# Designing a minibinder against the mycofactocin maturase MftC

The surface covered by this binder is a patchwork of strands and loops, where exposed aromatic and aliphatic side chains lie alongside aspartates, lysines and an arginine. It belongs to the radical SAM core domain of MftC from Mycobacterium ulcerans. All structures and binding outcomes described here were predicted by computation, and none was measured.

Target sequence: LDAPICLTWELTYACNLACVHCLSSSGKRDPGELSTRQCQDIIDELERMQVFYVNIGGGEPTVRPDFWELVDYATAHHVGVKFSTNGVRINPEVAARLAASDCVDVQISLDGATAEVNDAVRGAGSFAMAVRALENLAAAGFADAKISVVVTRHNVGQLDDFAALADRYGATLRITRLRPSGRGADVWEELHPTAAQQVALYDWLVAKGERVLTGDS

Starting minibinder, 71 residues: DLLRIRIGPVDDDGKPLAPLDPNAEEGVNPYQVTILVPLDASEAEIRRAIRKALKKTDWQHRILIVEDPVN

Structure prediction before any mutation:
């Protein structure tokens, strides 16, 4: 059986945060964004292709007014949804809806294991917002939410703290390297780990084995 | 009566990133997911089971799916 598993779809550039290393340079809504109908047409094509999942990213997809309608449309058309979010819209009602589905997965983005470190990168209040989302998902019984961390020289010392957060909320920690695209390209030289920190990160990943997902091959 | 389904990502040339091991236990190989479904499961039921299993992965690659009855 030969089928694509996963396609990445940047649904909107609109976002409630202006992160230092945002891959899509998100902030303002693009006037040329696809309509709800056009998004549904894309989902119809993904169903026809028998794609198992679409990864939805961009700015903050949940601030798009029709996001949950599109998720429901995709799952009704046999296309699973994986999406990344800063957590802004993951209230208890949404968390319960997510937990009721076996084909929707959520990844909460963090760049620090403390408010001090995270908010310096993602903006004031961003750590509390992400943690509240994780709390709501755990309380709803959503299994195996992901915490996504882009490793920088500022957070590489917090890897054990990230793992503890994942354990606390029943989440899986996903580590990715800083990428020189979007806002990350603007600050690459300032944020990427030093050589010694990269060795320490590698040693830490080896020690954790398969309990931590990595975003790159 | 069960059907074993082994799933793994493939590279750009269509080769598995790791060989699919017919005897692998769940969680041993990060490049393989193994699920069991009823032998008489419909195609739709099989695809739903695969979607559920893939929820936990972060694979971005195409996949290879191998099905065989349980020995």
């Amino acid at each position: 059986l030969d089928a694509p598993i996963c396609l990445t779809w940047e649904l909107t550039y609109a976002c409630n945060l202006a992160c230092v290393h945002c891959l899509s340079s998100s902030g303002k809504r693009d006037p040329g964004e696809l309509s709800t109908r056009q998004c549904q047409d894309i989902i119809d094509e993904l169903e026809r292709m028998q794609v198992f999942y679409v990864n939805i990213g961009g700015g903050e997809p949940t601030v798009r007014p029709d996001f949950w309608e599109l998720v429901d449309y995709a799952t009704a058309h046999h296309v699973g949804v994986k999406f990344s979010t800063n957590g802004v819209r993951i209230n208890p009602e949404v968390a319960a809806r997510l937990a009721a589905s076996d084909c929707v997965d959520v990844q909460i983005s963090l760049d620090g294991a403390t408010a001090e470190v995270n908010d310096a990168v993602r903006g004031a209040g961003s750590f509390a917002m992400a943690v509240r989302a994780l709390e709501n998902l755990a309380a709803a019984g959503f299994a195996d939410a992901k915490i996504s961390v882009v490793v920088t020289r500022h957070n590489v010392g917090q890897l054990d703290d990230f793992a503890a957060l994942a354990d606390r909320y029943g989440a899986t920690l996903r580590i990715t390297r800083l990428r020189p695209s979007g806002r990350g390209a603007d600050v690459w030289e300032e944020l990427h780990p030093t050589a010694a920190q990269q060795v320490a990160l590698y040693d830490w990943l080896v020690a954790k084995g398969e309990r931590v997902l990595t975003g790159d091959s | 009566d069960l059907l074993r389904i082994r799933i793994g990502p493939v590279d750009d040339d269509g080769k598995p990133l790791a060989p699919l091991d017919p005897n692998a236990e769940e969680g041993v190989n990060p490049y393989q997911v193994t699920i069991l479904v009823p032998l008489d499961a419909s195609e739709a039921e099989i695809r739903r089971a695969i979607r559920k299993a893939l929820k936990k992965t972060d694979w971005q690659h195409r996949i290879l799916i191998v099905e065989d009855p349980v020995n």

In the starting model, the binder's first helix lay across target F52 and Y53 and reached target D102. The following loop met target K82 and R174, and the binder's fourth strand ran beside the target's N-terminal residues. Every replacement below was made in the binder, and each step was built on and compared with the best design so far.

## Step 1

Two replacements came together: H to P at position 61 and I to L at position 65. In the loop, H61 had grazed target I5 and S217, while I65, in the fourth strand, had rested against target L1 and F52.

The pair was predicted to be deleterious and was dropped. The variant could not be placed reliably on the target. Proline may have restricted the loop, or leucine may have fitted differently, but their effects could not be separated.

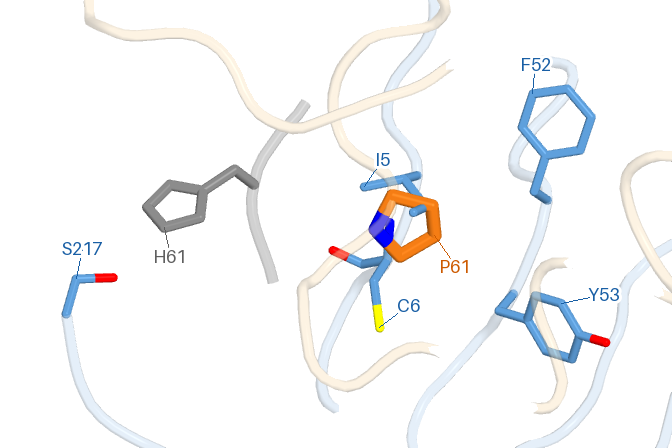
H to P at position 61, with the variant laid onto the earlier pose, showing the old side chain in gray, the new one in orange and target I5, C6, F52, Y53 and S217 in blue. These views use one predicted model apiece and draw its polar contacts as dashes; a bond that most other predictions lack is treated as absent in the text.

## Step 2

This step combined R to K at position 47 with D to E at position 58. Helix residue R47 had touched target Q50 and F52 and hydrogen-bonded to the Q50 backbone. Loop residue D58 had formed a salt bridge with target R174 and touched target L213.

The result was a poorer predicted binder, with no dependable bound arrangement, and it was discarded. Both replacements preserved charge, which suggests that side-chain length or shape mattered at one or both sites.

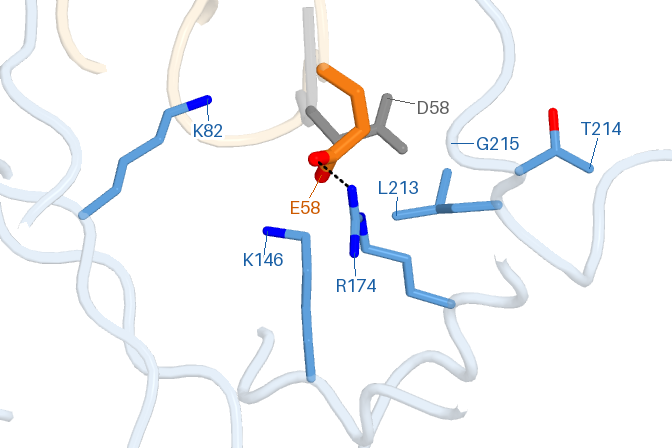
D to E at position 58, with target K82, K146, R174 and L213.

## Step 3

The single replacement was H to G at position 61, removing the loop side chain that had brushed target I5 and S217.

It was predicted to be neutral and was not kept. G61 made a backbone hydrogen bond with target I5, but binder L54 lost contact with that residue and binder K55 lost its hydrogen bond to target K82. The gain and losses may have cancelled.

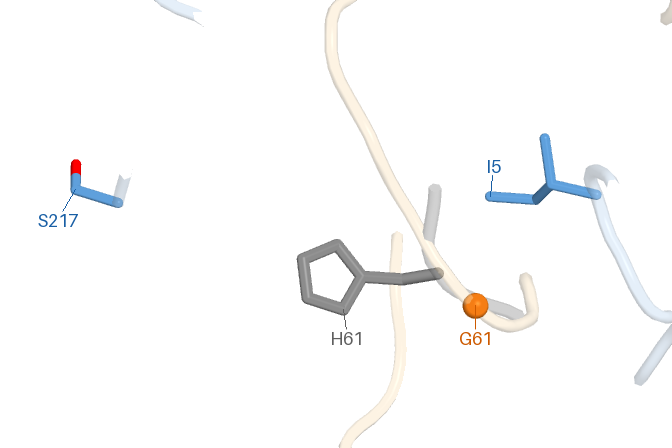
H to G at position 61, beside target I5 and S217.

## Step 4

Next came G to S at position 27, in the second strand, where glycine had only skimmed target E210.

The modelled interface was about as good as before, so the starting design stayed. Serine made the same marginal contact, probably too peripheral to matter much. Elsewhere, binder W59 lost contact with target I5.

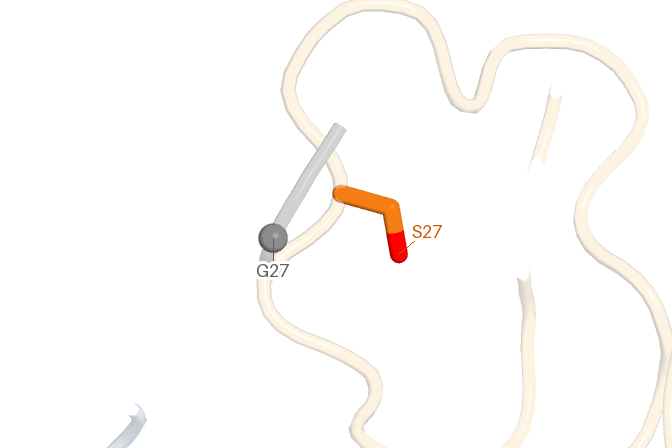
G to S at position 27, with the old binder laid onto the new pose and no target residue near enough to draw.

## Step 5

In the same strand, N to A at position 29 shortened another residue that had lightly touched target E210.

The replacement was predicted to be tolerated, but was not carried forward. Alanine had no lasting target contact. Binder L54 and W59 parted from target I5, and binder R62 lost its salt bridge to target D2, suggesting that these contacts were dispensable in this design.

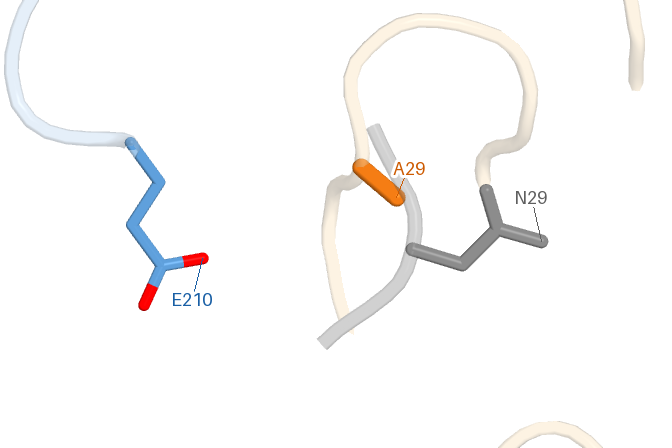
N to A at position 29, near target E210.

## Step 6

The replacement I to V at position 65 trimmed a carbon from the side chain lying against target L1 and F52.

Predicted binding was essentially unchanged, and isoleucine stayed. Valine still reached target L1 but not F52, and binder L54 and W59 lost contact with target I5. Its branched, strand-friendly shape may have made it an adequate substitute.

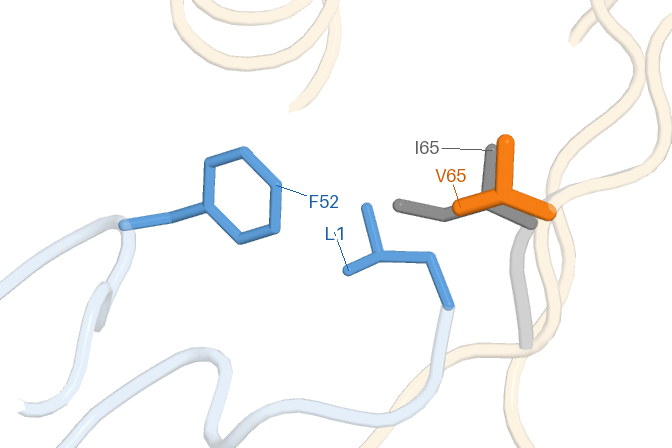
I to V at position 65, with target L1 and F52.

## Step 7

Here R to E at position 48 accompanied I to T at position 63. On the helix, R48 had formed a salt bridge with target D102. On the fourth strand, I63 had leaned on target I5 and F52.

Together they were predicted to be neutral, and neither was kept. E48 had no persistent target contact, and T63 retained only target I5. Binder R51 also lost its packing against target H78, binder R62 its salt bridge to target D2, and binder I65 its contact with target F52. Since even a charge reversal was tolerated, the salt bridge at position 48 probably contributed little.

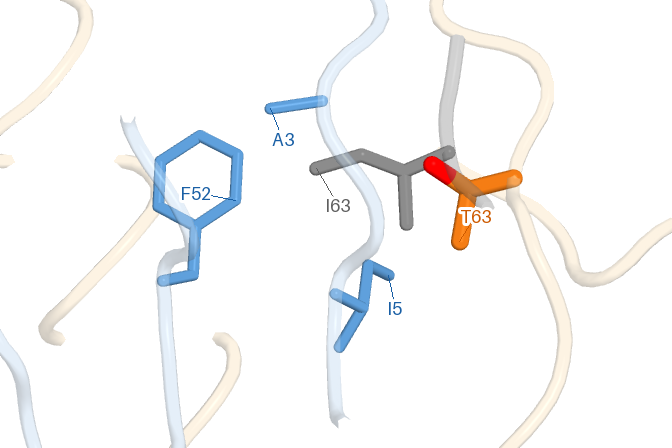
I to T at position 63, with target A3, I5 and F52.

## Step 8

Two helix residues changed: R to I at position 47 and L to A at position 54. R47 had engaged target Q50 and F52. L54 had nestled among target I5, F52 and Y53, with its backbone hydrogen-bonded to target K82.

This combination was predicted to be severely damaging and was rejected. No convincing complex emerged. Alanine would cover less of the hydrophobic patch, and isoleucine cannot make arginine's side-chain hydrogen bond, so either could have contributed.

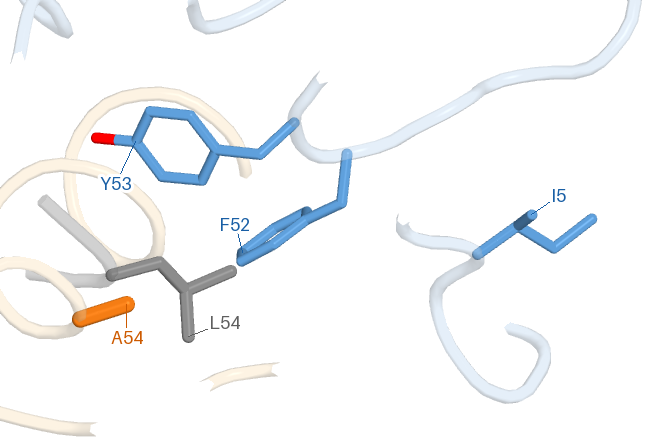
L to A at position 54, facing target I5, F52 and Y53.

## Step 9

With L to F at position 64, an aromatic ring replaced a fourth-strand side chain that had only grazed target L1.

The variant was neither a better nor a poorer predicted binder, and leucine was retained. The ring was just as marginal, which may explain the result. Binder R48, H61 and R62 gained interactions with target D102, I5 and D2, respectively, while binder R47, R51 and L54 lost packing against target Q50, H78 and Y53.

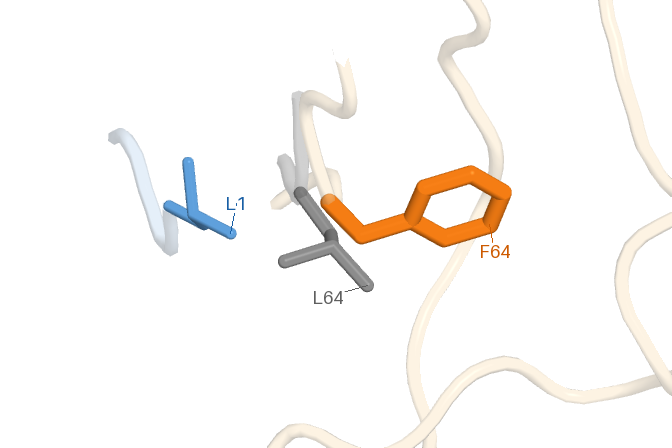
L to F at position 64, near target L1.

## Step 10

This step paired R to V at position 47 with I to Y at position 65. Both old residues had touched target F52, with R47 also bonding to target Q50 and I65 meeting target L1.

The modelled interface deteriorated sharply, leaving the binder's placement uncertain, and the pair was dropped. Valine lacks arginine's reach and suits helices poorly, while tyrosine might have crowded the strand's contact site. Neither explanation was tested alone.

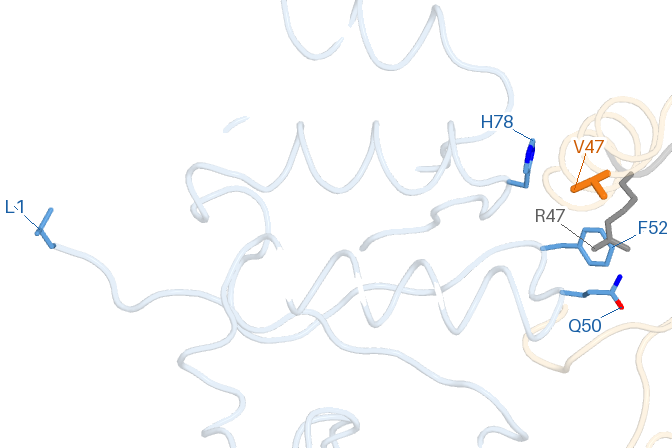
R to V at position 47, with target L1, Q50, F52 and H78.

## Step 11

The replacements were R to L at position 47 and L to N at position 64. R47 had lain against target Q50 and F52, whereas L64 had scarcely reached target L1.

They made a poorer predicted binder, without a reliable docking position, and were not kept. Leucine suits a helix, so the loss of arginine's contacts is a plausible cause. However, asparagine could also have weakened the fourth strand.

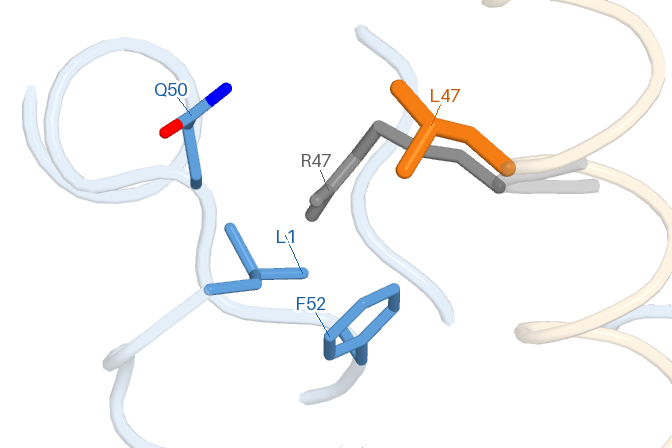
R to L at position 47, with target L1, Q50 and F52.

## Step 12

Within the helix came R to P at position 51. R51 had contacted target F52, Y53 and H78, hydrogen-bonding through its backbone to Y53 and through its side chain to the H78 backbone.

Proline was predicted to be strongly deleterious and was rejected. The binder no longer had a well-defined position on the target. Proline lacks both the amide hydrogen that a helix needs and arginine's long side chain, so it probably disturbed the helix while removing contacts.

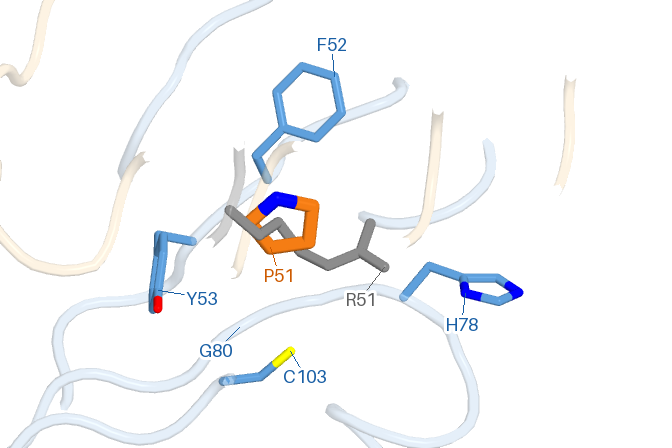
R to P at position 51, with target F52, Y53, H78, G80 and C103.

## Step 13

The replacement R to F at position 48 exchanged the helix residue salt-bridged to target D102 for an uncharged aromatic one.

It was predicted to be highly advantageous, and the variant became the best design so far. F48 lay against both target D102 and C103. An exposed salt bridge competes with water and often yields little, so a ring covering this loop may have offered more. Simply removing arginine seems insufficient, since the glutamate-containing variant in step 7 brought no gain.

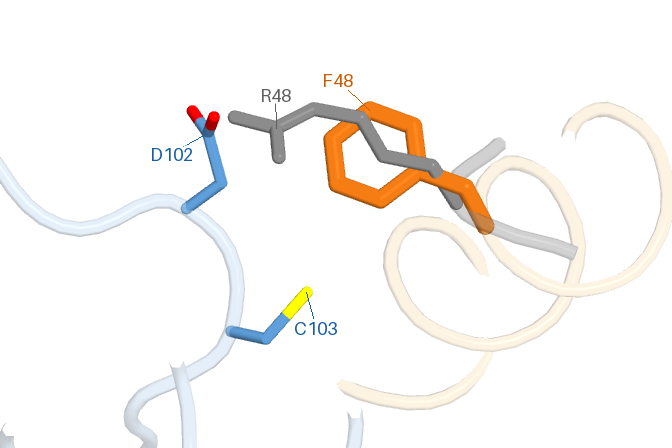
R to F at position 48, beside target D102 and C103.

## Step 14

H to G at position 61 was tried again, now with F48 present. In this design, H61 had made glancing contact with target I5 and C6.

The prediction was again neutral, and histidine stayed. G61 formed a backbone hydrogen bond with target C6, and binder K56 gained a salt bridge to target D144. Binder L54, W59 and I63 all lost contact with target I5, perhaps offsetting those gains.

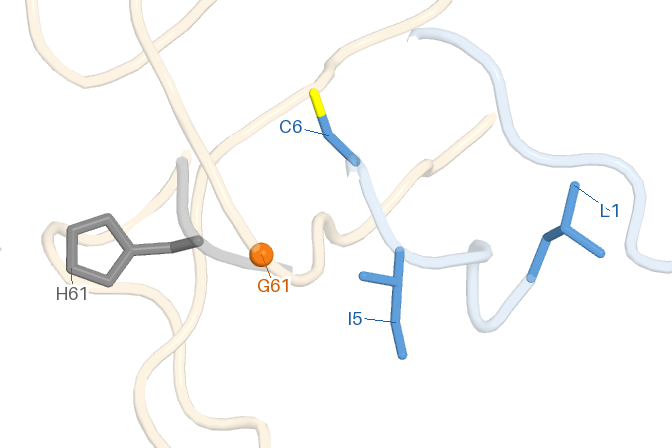
H to G at position 61, with target L1, I5 and C6.

## Step 15

This step joined N to D at position 23, in a loop, with V to A at position 33, in the third strand. Neither old residue had consistently touched the target.

The modelled interface improved, and both replacements were carried forward alongside F48. The new residues also stayed clear of the target, although binder R51 gained packing against target Y53 and binder R62 against target D2. An indirect adjustment of the fold is possible, but the contacts did not reveal the cause or which replacement mattered.

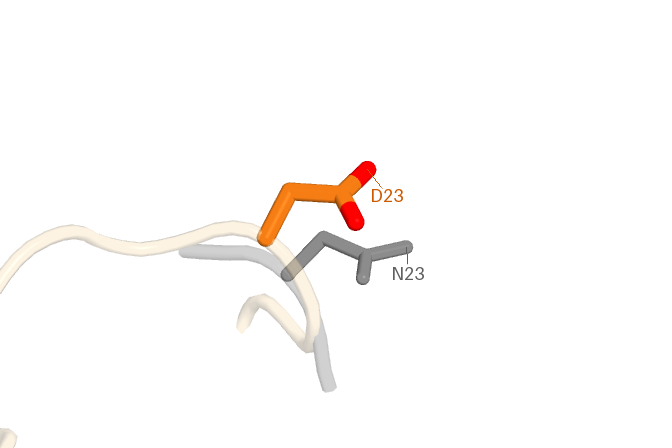
N to D at position 23, with no target residue close enough to show.

## Step 16

T to V at position 34 was combined with F to R at position 48. T34, in the third strand, had no regular target partner, while F48 had covered target D102 and C103.

The variant was a much poorer predicted binder and was discarded. V34 remained off the interface, and R48 restored the salt bridge to target D102. Binder K52 gained contact with that aspartate, while binder W59 lost target I5. Step 13 points to the missing ring as the likely cause, although an effect of V34 cannot be excluded.

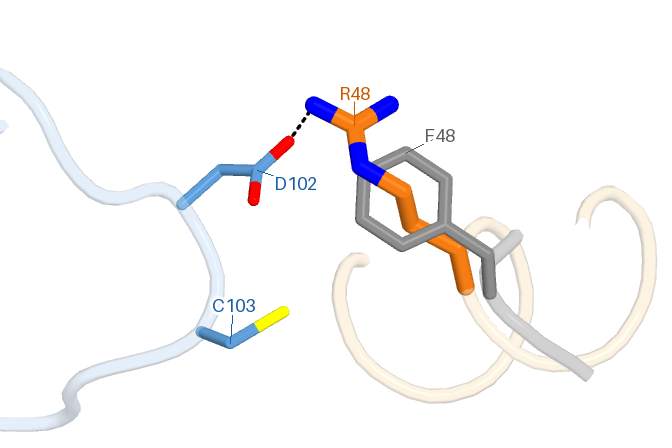
F to R at position 48, beside target D102 and C103.

## Step 17

L to V at position 54 shortened the helix residue that had sat among target I5, F52 and Y53 and bonded through its backbone to target K82.

The replacement was predicted to be very damaging, so leucine stayed. Valine kept target Y53 and the backbone bond but lost target I5 and F52. Binder K55 and R62 also lost packing against target F142 and D2, respectively. Since contact with target I5 had been lost harmlessly before, the likelier causes were the gap at target F52 and valine's poorer fit in a helix.

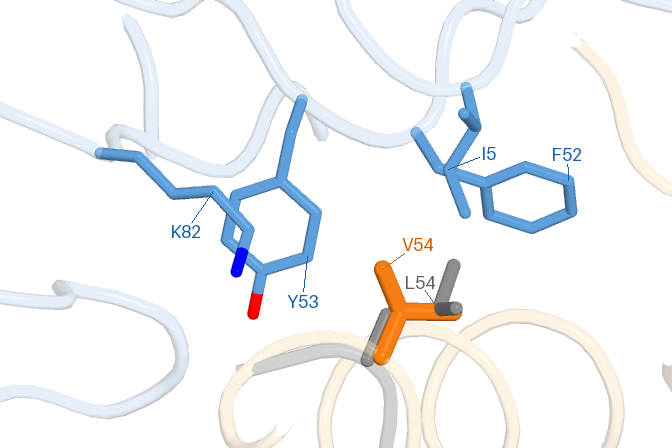
L to V at position 54, with target I5, F52, Y53 and K82.

## The resulting design

The best design overall came from step 15 and carried N to D at position 23, V to A at position 33 and R to F at position 48. It was a far better predicted binder than the start, with a confidently modelled interface.

Final sequence: DLLRIRIGPVDDDGKPLAPLDPDAEEGVNPYQATILVPLDASEAEIRFAIRKALKKTDWQHRILIVEDPVN

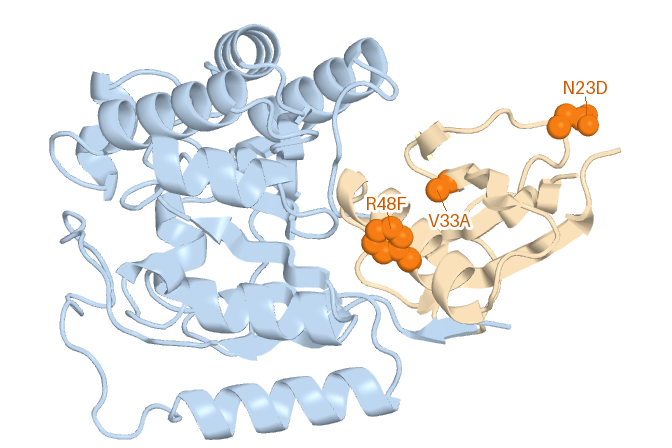
The whole final complex, with the target in pale blue, the binder in pale orange and the side chains that differ from the start as orange spheres.

## What this target wants from a binder

The predictions favor a helix that covers target F52 and Y53 and presents an aromatic ring to target D102 and C103. Phenylalanine at binder position 48 was the only isolated gain. Position 54 favored leucine's hydrophobic reach. Arginines at positions 47 and 51 combined packing with hydrogen bonds to the target backbone, although position 47 was never changed alone and position 51 was changed only to proline. Away from the interface, binder D23 and A33 were favored as a pair.

Around this core, binder K55 hydrogen-bonded to the backbone of target V104 and A143, and binder D58 paired with target R174. Binder I63 and I65 touched target F52 and made backbone bonds to target A3 and L1. Smaller branched residues were tolerated at these strand positions, as were the single replacements at peripheral positions 27, 29, 61 and 64.

The predictions argue against proline within the helix, a shorter side chain at position 54 and a return to arginine at position 48. They also suggest caution in replacing binder R47, since every variant lacking it fared worse, even when its charge was preserved.